# A nanobody against a Mycetocola head-tail adaptor protein

The target is a head-tail adaptor protein from Mycetocola, or possibly one domain of it.

Target sequence: MTRRVSETADWFRFVSGGEDPHGQPIGSFAPAAPLPVLAVEEMTSTQPRTPGHDRLIRTATVYVPADSELSVHDRVSLRGRTYAVESEPRSWWHPSMGPMGMVVDLRHVQG

Starting nanobody: DVQLQASGGGSVQAGGSLRLSCVASQNFSDDTLLGWYRQVPGSQRERVALILFGGTSYAGSVEGRFTISRDNAKNSIYLQMNNLKPEDSAVYYCRAIDDGDYWGQGTQVTVSS

This is the structural model for those sequences.
Amino acid sequence: MTRRVSETADWFRFVSGGEDPHGQPIGSFAPAAPLPVLAVEEMTSTQPRTPGHDRLIRTATVYVPADSELSVHDRVSLRGRTYAVESEPRSWWHPSMGPMGMVVDLRHVQG
Amino acid sequence: DVQLQASGGGSVQAGGSLRLSCVASQNFSDDTLLGWYRQVPGSQRERVALILFGGTSYAGSVEGRFTISRDNAKNSIYLQMNNLKPEDSAVYYCRAIDDGDYWGQGTQVTVSS
Repeated sequence: MTRRVSETADWFRFVSGGEDPHGQPIGSFAPAAPLPVLAVEEMTSTQPRTPGHDRLIRTATVYVPADSELSVHDRVSLRGRTYAVESEPRSWWHPSMGPMGMVVDLRHVQG
Repeated sequence: DVQLQASGGGSVQAGGSLRLSCVASQNFSDDTLLGWYRQVPGSQRERVALILFGGTSYAGSVEGRFTISRDNAKNSIYLQMNNLKPEDSAVYYCRAIDDGDYWGQGTQVTVSS
């Protein structure tokens, strides 16, 4: 069985510059690097408000190769949207073949 | 185009077991992401379990208690739920993602203490 790359996203590694006086991370993003994506799992909900002011709430999960180096605070651009890596990537597993890759939860950022 | 029919929900006492089934109108390939999700009223749906390329992943709250599996001959996926707890009560949905993104109807699971 061949594991097929579904698409390529842009990965922006966060480069820390320390913290502001309130303890929030300060930094910048490295230039885009290609990120092979094996599968994309999108979750979209709409919160109706006043007419003409629909609010979309989007999260996504990407399934990426085991050697991927994403971490919390990194950004990923995928299908025209920018996401922040929301939590530490974790493996998904096959009983006989072991780790299949990384599961990376993303939250859409306004931008 | 793909239709998914979920079933197997019901009421059970804490500590009990249930097996959910989801039958598809078409076969799944190995690169189809298959999953079970659940939703408590007033909350967002959350992923419970998935299978992709034969590998699996589980939400931490269900790991060790729930098992996702597939049967390609029956175009079906299953969720075996053991040692059920009241916090597992929810509407459970199956989902298939390939070129499209398809949801089944929900099936209610109610776990009484």

The site lies mostly on the target's β-strands, where Leu38, Ala39, Tyr63, Trp92 and Val103 offer nonpolar surface beside the acidic Glu41 and Asp105. Loops add Arg3, Arg4 and His94. Both chains are numbered sequentially, without an antibody numbering scheme.

Every structure and every effect on binding described here comes from computation, not experiment. Each design is made from the best one so far, the incumbent, and compared with it. Substitutions are always in the binder.

## The CDRs around target Glu41, Tyr63 and Arg4

Design 1. Once G54P and R95H are made, the binder is predicted to grip the target far more loosely than the incumbent, here the starting nanobody. Gly54 in CDR2 only grazes target His94 and Pro95, whereas Arg95 in CDR3 forms a salt bridge with target Glu41 and a hydrogen bond to the Glu42 backbone. The variant has no reliable pose to inspect. Histidine is shorter than arginine and mostly neutral, and proline restricts the backbone, so either could be responsible.

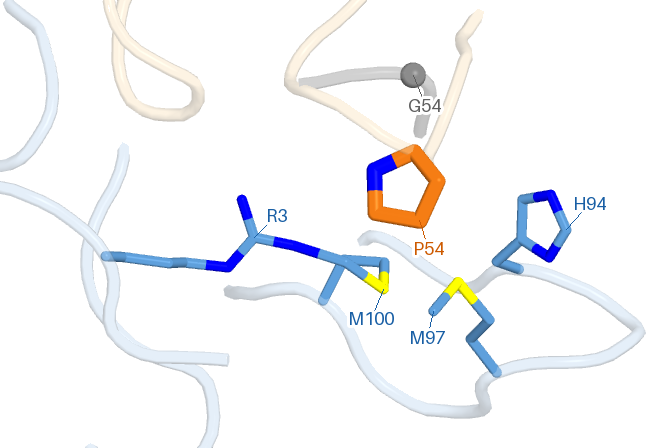
G54P near target Arg3, His94, Met97 and Met100, with the old residue gray, the new one orange and the target's residues blue. Each close-up shows one of several predicted models, with close polar atoms joined by dashes; some don't hold up in repeat predictions, and the text doesn't count them.

Design 2. Modeling suggests that with L50W and I97N the binder loses much of its affinity. Leu50 in CDR2 rests on target Tyr63, and Ile97 in CDR3 on target Glu41. The variant cannot be placed with confidence. Tryptophan may be too bulky here, or asparagine a poor replacement for isoleucine's packing.

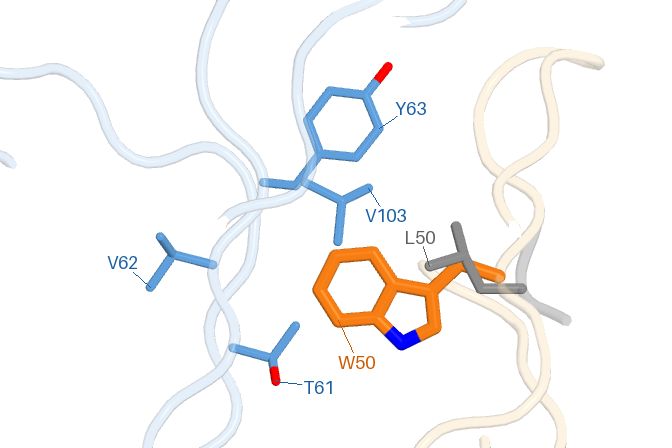
L50W with target Thr61, Val62, Tyr63 and Val103.

Design 3. As a result of D31E and D101E, predicted affinity decreases. In CDR1, Glu31 keeps the packing and salt bridge that Asp31 makes with target Arg4. In CDR3, Asp101 brushes target Glu42, while Glu101 has no lasting contact. Both substitutions preserve charge, and these small contact changes do not explain the loss.

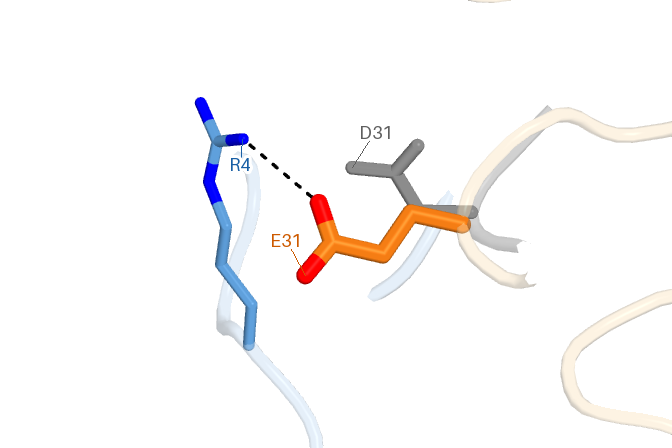
D31E beside target Arg4.

Design 4. The D30V and R95Y variant, set against the incumbent, is a much weaker binder in the model, and its pose is uncertain. Asp30 in CDR1 has no stable target contact to lose, but tyrosine cannot replace the charge that binder Arg95 presents to target Glu41. Together with design 1, this points toward keeping the arginine, although neither design changes it alone.

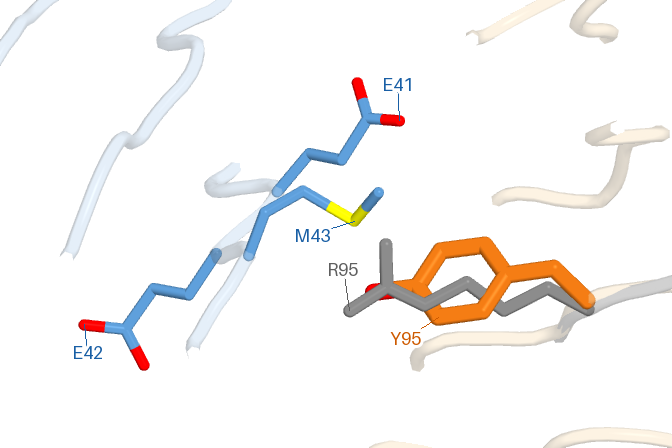
R95Y with target Glu41, Glu42 and Met43, the variant overlaid on the earlier design's pose.

## CDR2 and the surface around target Trp92

Design 5. S57F on the target: a probable improvement, by prediction. Ser57 in CDR2 hardly reaches target Ser91, Trp92 and Val103, while Phe57 packs against Arg90, Trp92 and Val103. The ring likely covers nonpolar surface that serine leaves open. The gain comes even though the salt bridge from binder Arg95 to target Glu41 drops out of this model. S57F is carried forward in the new incumbent.

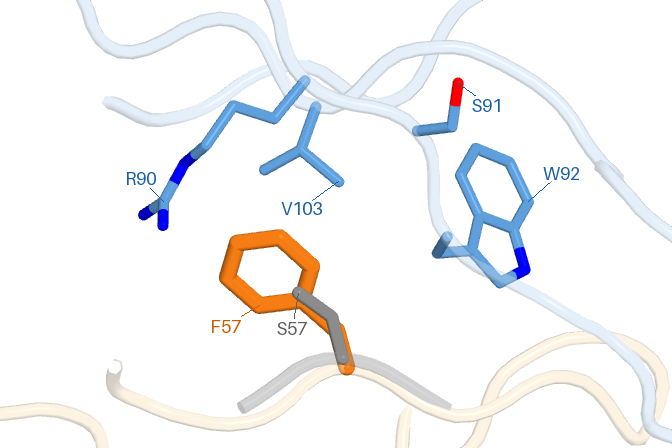
S57F among target Arg90, Ser91, Trp92 and Val103.

Design 6. Once D31W and F53Y are made, the binder is expected to hold the target much more loosely than the incumbent does. Trp31 gives up the aspartate's salt bridge to target Arg4 and finds no steady partner. In CDR2, Phe53 lies against target Arg3 and Leu38; Tyr53 keeps Leu38 and hydrogen-bonds to its backbone, but leaves Arg3. Binder Arg95 regains its bridge to target Glu41. The new bonds apparently do not make up for what is lost at the target's two arginines.

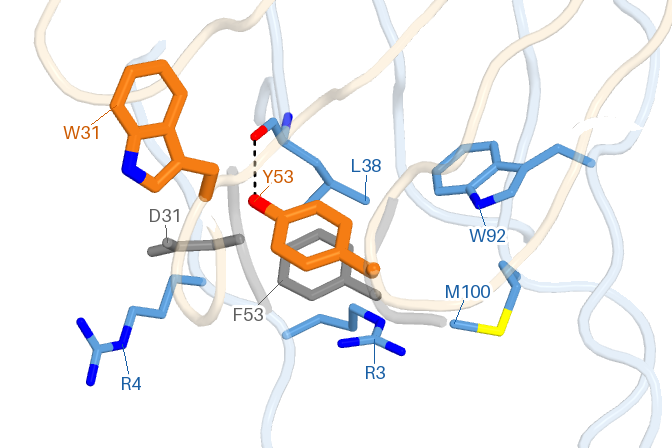
F53Y and D31W with target Arg3, Arg4, Leu38, Trp92 and Met100.

Design 7. Modeling suggests a large loss of affinity upon L52T and I97Y, with no dependable pose. Leu52 in CDR2 packs against target Ala39, Tyr63 and Trp92, and makes a backbone hydrogen bond to Trp92. The smaller, more polar threonine may underfill that space. Tyrosine could also crowd the spot where binder Ile97 meets target Glu41.

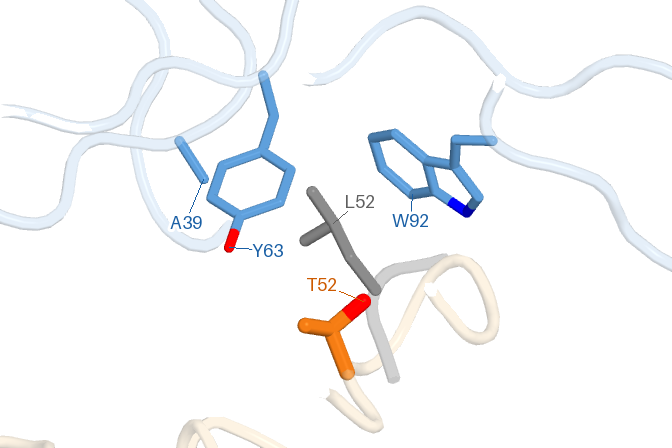
L52T with target Ala39, Tyr63 and Trp92.

Design 8. As a result of L50F and I97T, computed affinity increases. Leu50 packs only against target Tyr63, while Phe50 also reaches Trp92 and Val103. Thr97 merely skims target Val40 and Glu41, giving up the isoleucine's packing on Glu41.

Neighboring binder residues adjust: Leu33 gains target Glu41, Tyr37 shifts its packing from Glu41 to Met43, Phe53 gains Trp92, and Leu52 loses Ala39. Broader aromatic packing at position 50 is a plausible source of the gain, though the substitutions are not tested separately. Both join the incumbent.

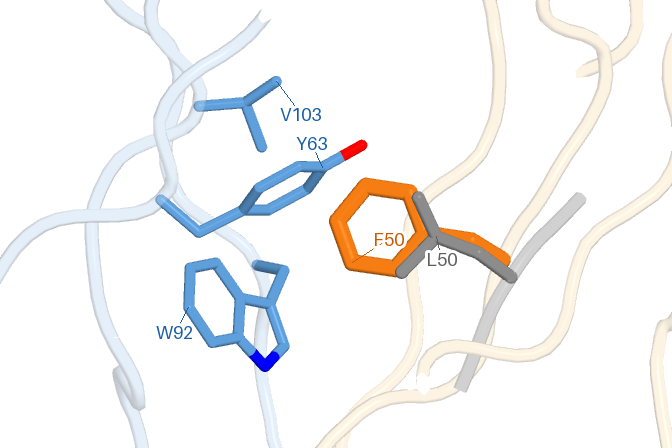
L50F against target Tyr63, Trp92 and Val103.

Design 9. The L52F and A59D variant, set against the incumbent, is predicted to be a stronger binder. Phe52 retains the leucine's contacts with target Tyr63 and Trp92, including the backbone hydrogen bond, and extends to Leu38 and Ala39. Also in CDR2, Ala59 has no regular contact, while Asp59 just reaches target Arg90, whose charge may suit it.

Binder Thr97 now packs against and hydrogen-bonds to target Glu41, and binder Phe53 releases Leu38 and Trp92. Phe52 seems to take over part of its neighbor's role, but the gain belongs to the pair. Both substitutions are carried forward.

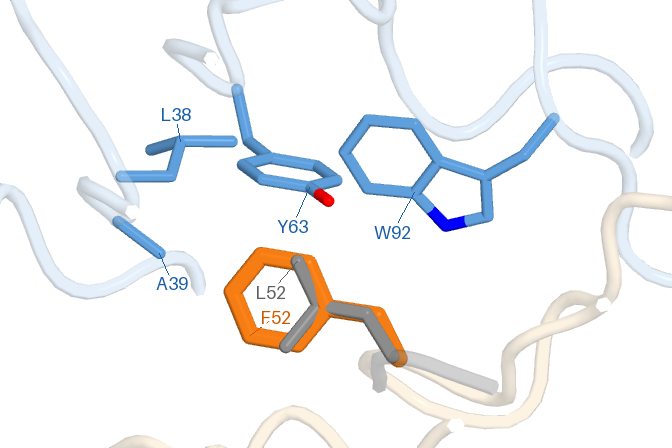
L52F with target Leu38, Ala39, Tyr63 and Trp92.

## The CDR2 backbone and flanking side chains

Design 10. G55P on the target: a probable large impairment, according to the model. Gly55 in CDR2 lightly touches target Trp92, Trp93, His94 and Met100, and Pro55 packs against them all. However, the backbone-to-backbone hydrogen bond between binder Thr56 and target Trp93 disappears, as does the bond from binder Thr97 to target Glu41. Proline probably reshapes the loop, at a cost the extra packing cannot repay.

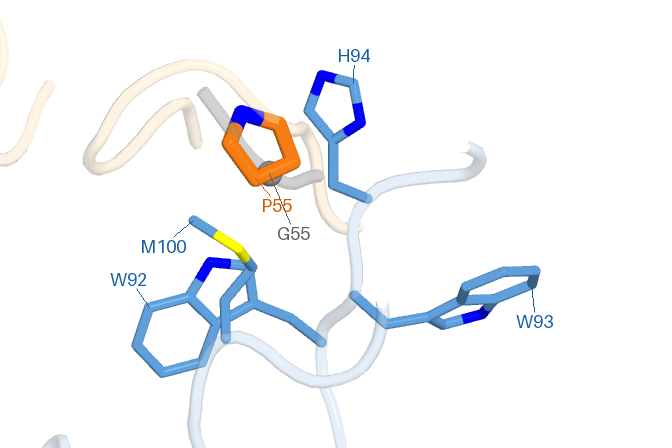
G55P beside target Trp92, Trp93, His94 and Met100.

Design 11. Once L33G and T56E are made, the predicted grip is far looser than the incumbent's, and no trustworthy pose emerges. Glycine removes the CDR1 side chain that lies against target Glu41 and Tyr63. Thr56 bonds to target Trp93 through its backbone, which glutamate could in principle also do, though threonine's branched side chain may help hold the extended shape.

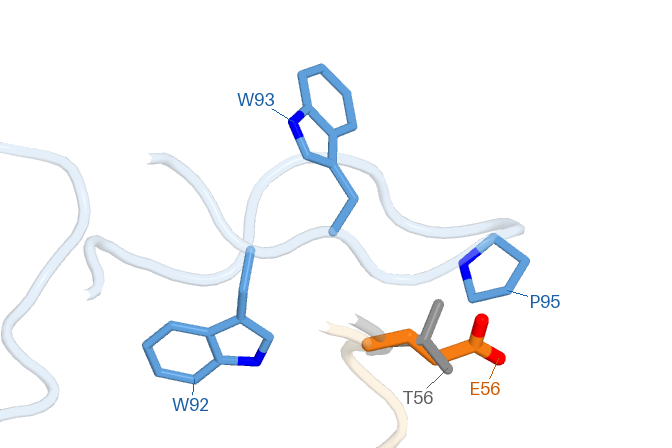
T56E near target Trp92, Trp93 and Pro95.

Design 12. Modeling suggests that F50Y and F53I cost the binder much of its affinity and leave its placement unresolved. Tyrosine brings a hydroxyl into the patch where Phe50 meets target Tyr63, Trp92 and Val103, possibly with no partner for it. Isoleucine removes the flat ring that Phe53 lays against target Arg3. Either change could account for the result.

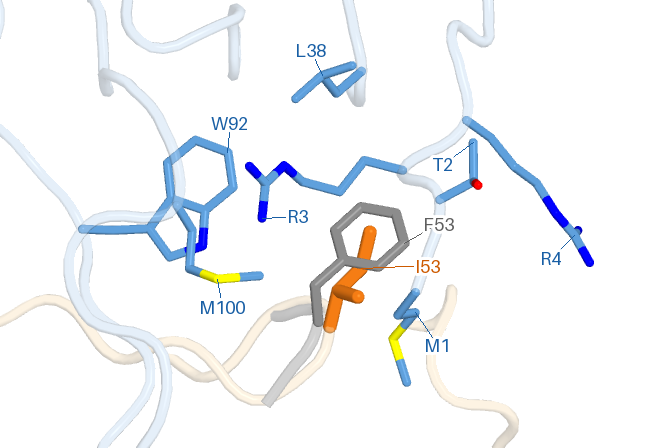
F53I with target Met1, Thr2, Arg3, Arg4, Leu38, Trp92 and Met100.

Design 13. As a result of L33I and D59W, modeled affinity falls. Ile33 keeps the leucine's contacts with target Glu41 and Tyr63 and adds Ala39. Trp59 trades the aspartate's faint contact with target Arg90 for packing on Val103 and a hydrogen bond to Asp105, and binder Phe57 gains target Ser91.

Meanwhile, the binder loses the salt bridges from framework Arg47 to target Asp105 and from Arg95 to target Glu41, along with Phe53's contact with target Arg3. Tryptophan may displace Arg47 from Asp105, and the losses appear to outweigh the additions.

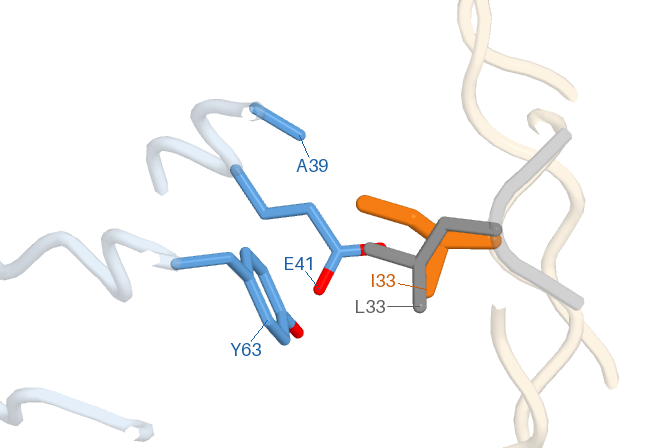
L33I with target Ala39, Glu41 and Tyr63.

## Binder position 55 beside target Trp92 to His94

Design 14. The G55M variant, set against the incumbent, is expected to be a far weaker binder. No credible pose shows where methionine would go. Gly55 already skirts target Trp92, Trp93, His94 and Met100, so there may be little room for a long side chain, even a flexible, nonpolar one.

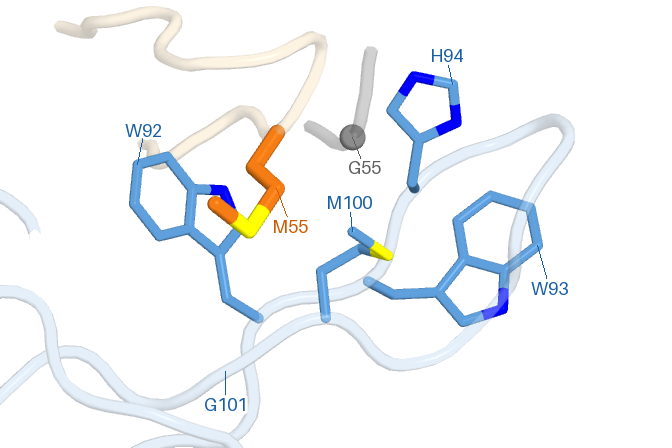
G55M with target Trp92, Trp93, His94, Met100 and Gly101.

Design 15. G55D on the target: a probable severe impairment, as computed. The pose is again uncertain. Aspartate would put a charge beside the target's tryptophans and Met100, but since uncharged replacements also fare badly, the loss of glycine itself is the likelier cause.

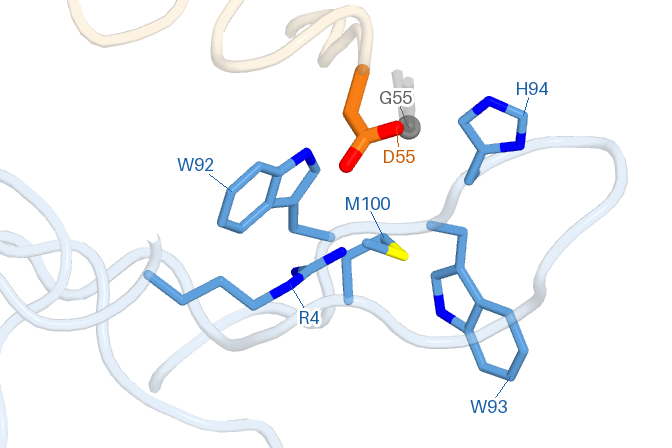
G55D with target Arg4, Trp92, Trp93, His94 and Met100.

Design 16. Once G55S is made, the binder is predicted to grip much more loosely than the incumbent. Unlike glycine, Ser55 hydrogen-bonds to the backbone of target Trp93 and packs against His94. Yet the backbone bonds from binder Phe52 to target Trp92 and from binder Thr56 to target Trp93 both vanish. With even serine poorly tolerated, the loop probably needs glycine's small size or backbone freedom to line up with the target strand.

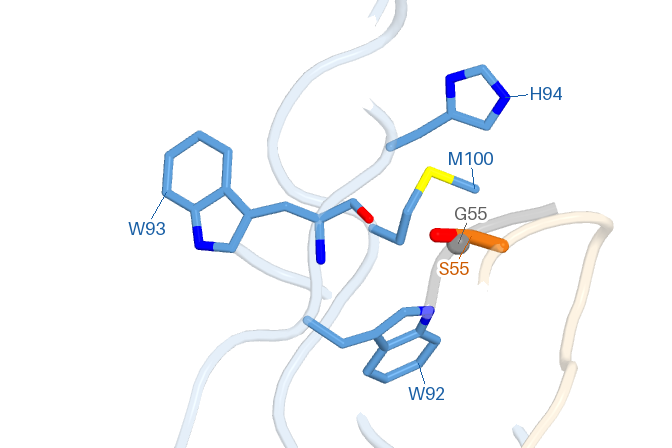
G55S beside target Trp92, Trp93, His94 and Met100.

## The resulting complex

The best design overall is design 9, which carries L50F, L52F, S57F, A59D and I97T. It is predicted to bind far better than the starting nanobody, and its interface is modeled with confidence.

Final sequence: DVQLQASGGGSVQAGGSLRLSCVASQNFSDDTLLGWYRQVPGSQRERVAFIFFGGTFYDGSVEGRFTISRDNAKNSIYLQMNNLKPEDSAVYYCRATDDGDYWGQGTQVTVSS

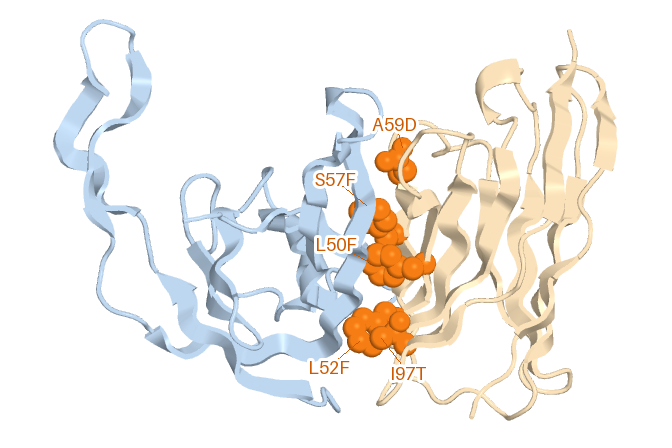
The whole final complex, with the target pale blue, the binder pale orange and the side chains that differ from the start as orange spheres.

## What this target wants from a binder

The predictions favor phenylalanine at binder positions 50, 52 and 57, covering target Trp92 and the surrounding Leu38, Ala39, Tyr63, Arg90 and Val103. Only the gain at 57 is shown by a lone substitution. They also favor Gly55, which appears to let binder Phe52 and Thr56 make their backbone bonds to target Trp92 and Trp93.

Around that core, the favored design meets target Glu41 with the charge of Arg95, hydrogen bonds from Tyr37 and Thr97, and packing from Leu33. Binder Asp31 pairs with target Arg4, binder Arg47 pairs with target Asp105, and binder Phe53 rests on target Arg3.

The clearest thing to avoid is replacing Gly55. Paired substitutions argue more tentatively against tryptophan or tyrosine at 50, a small polar residue at 52, tryptophan at 59, and removing the charge at 31 or 95. In these models, added contacts do not pay when they come at the expense of the backbone bonds to the target strand.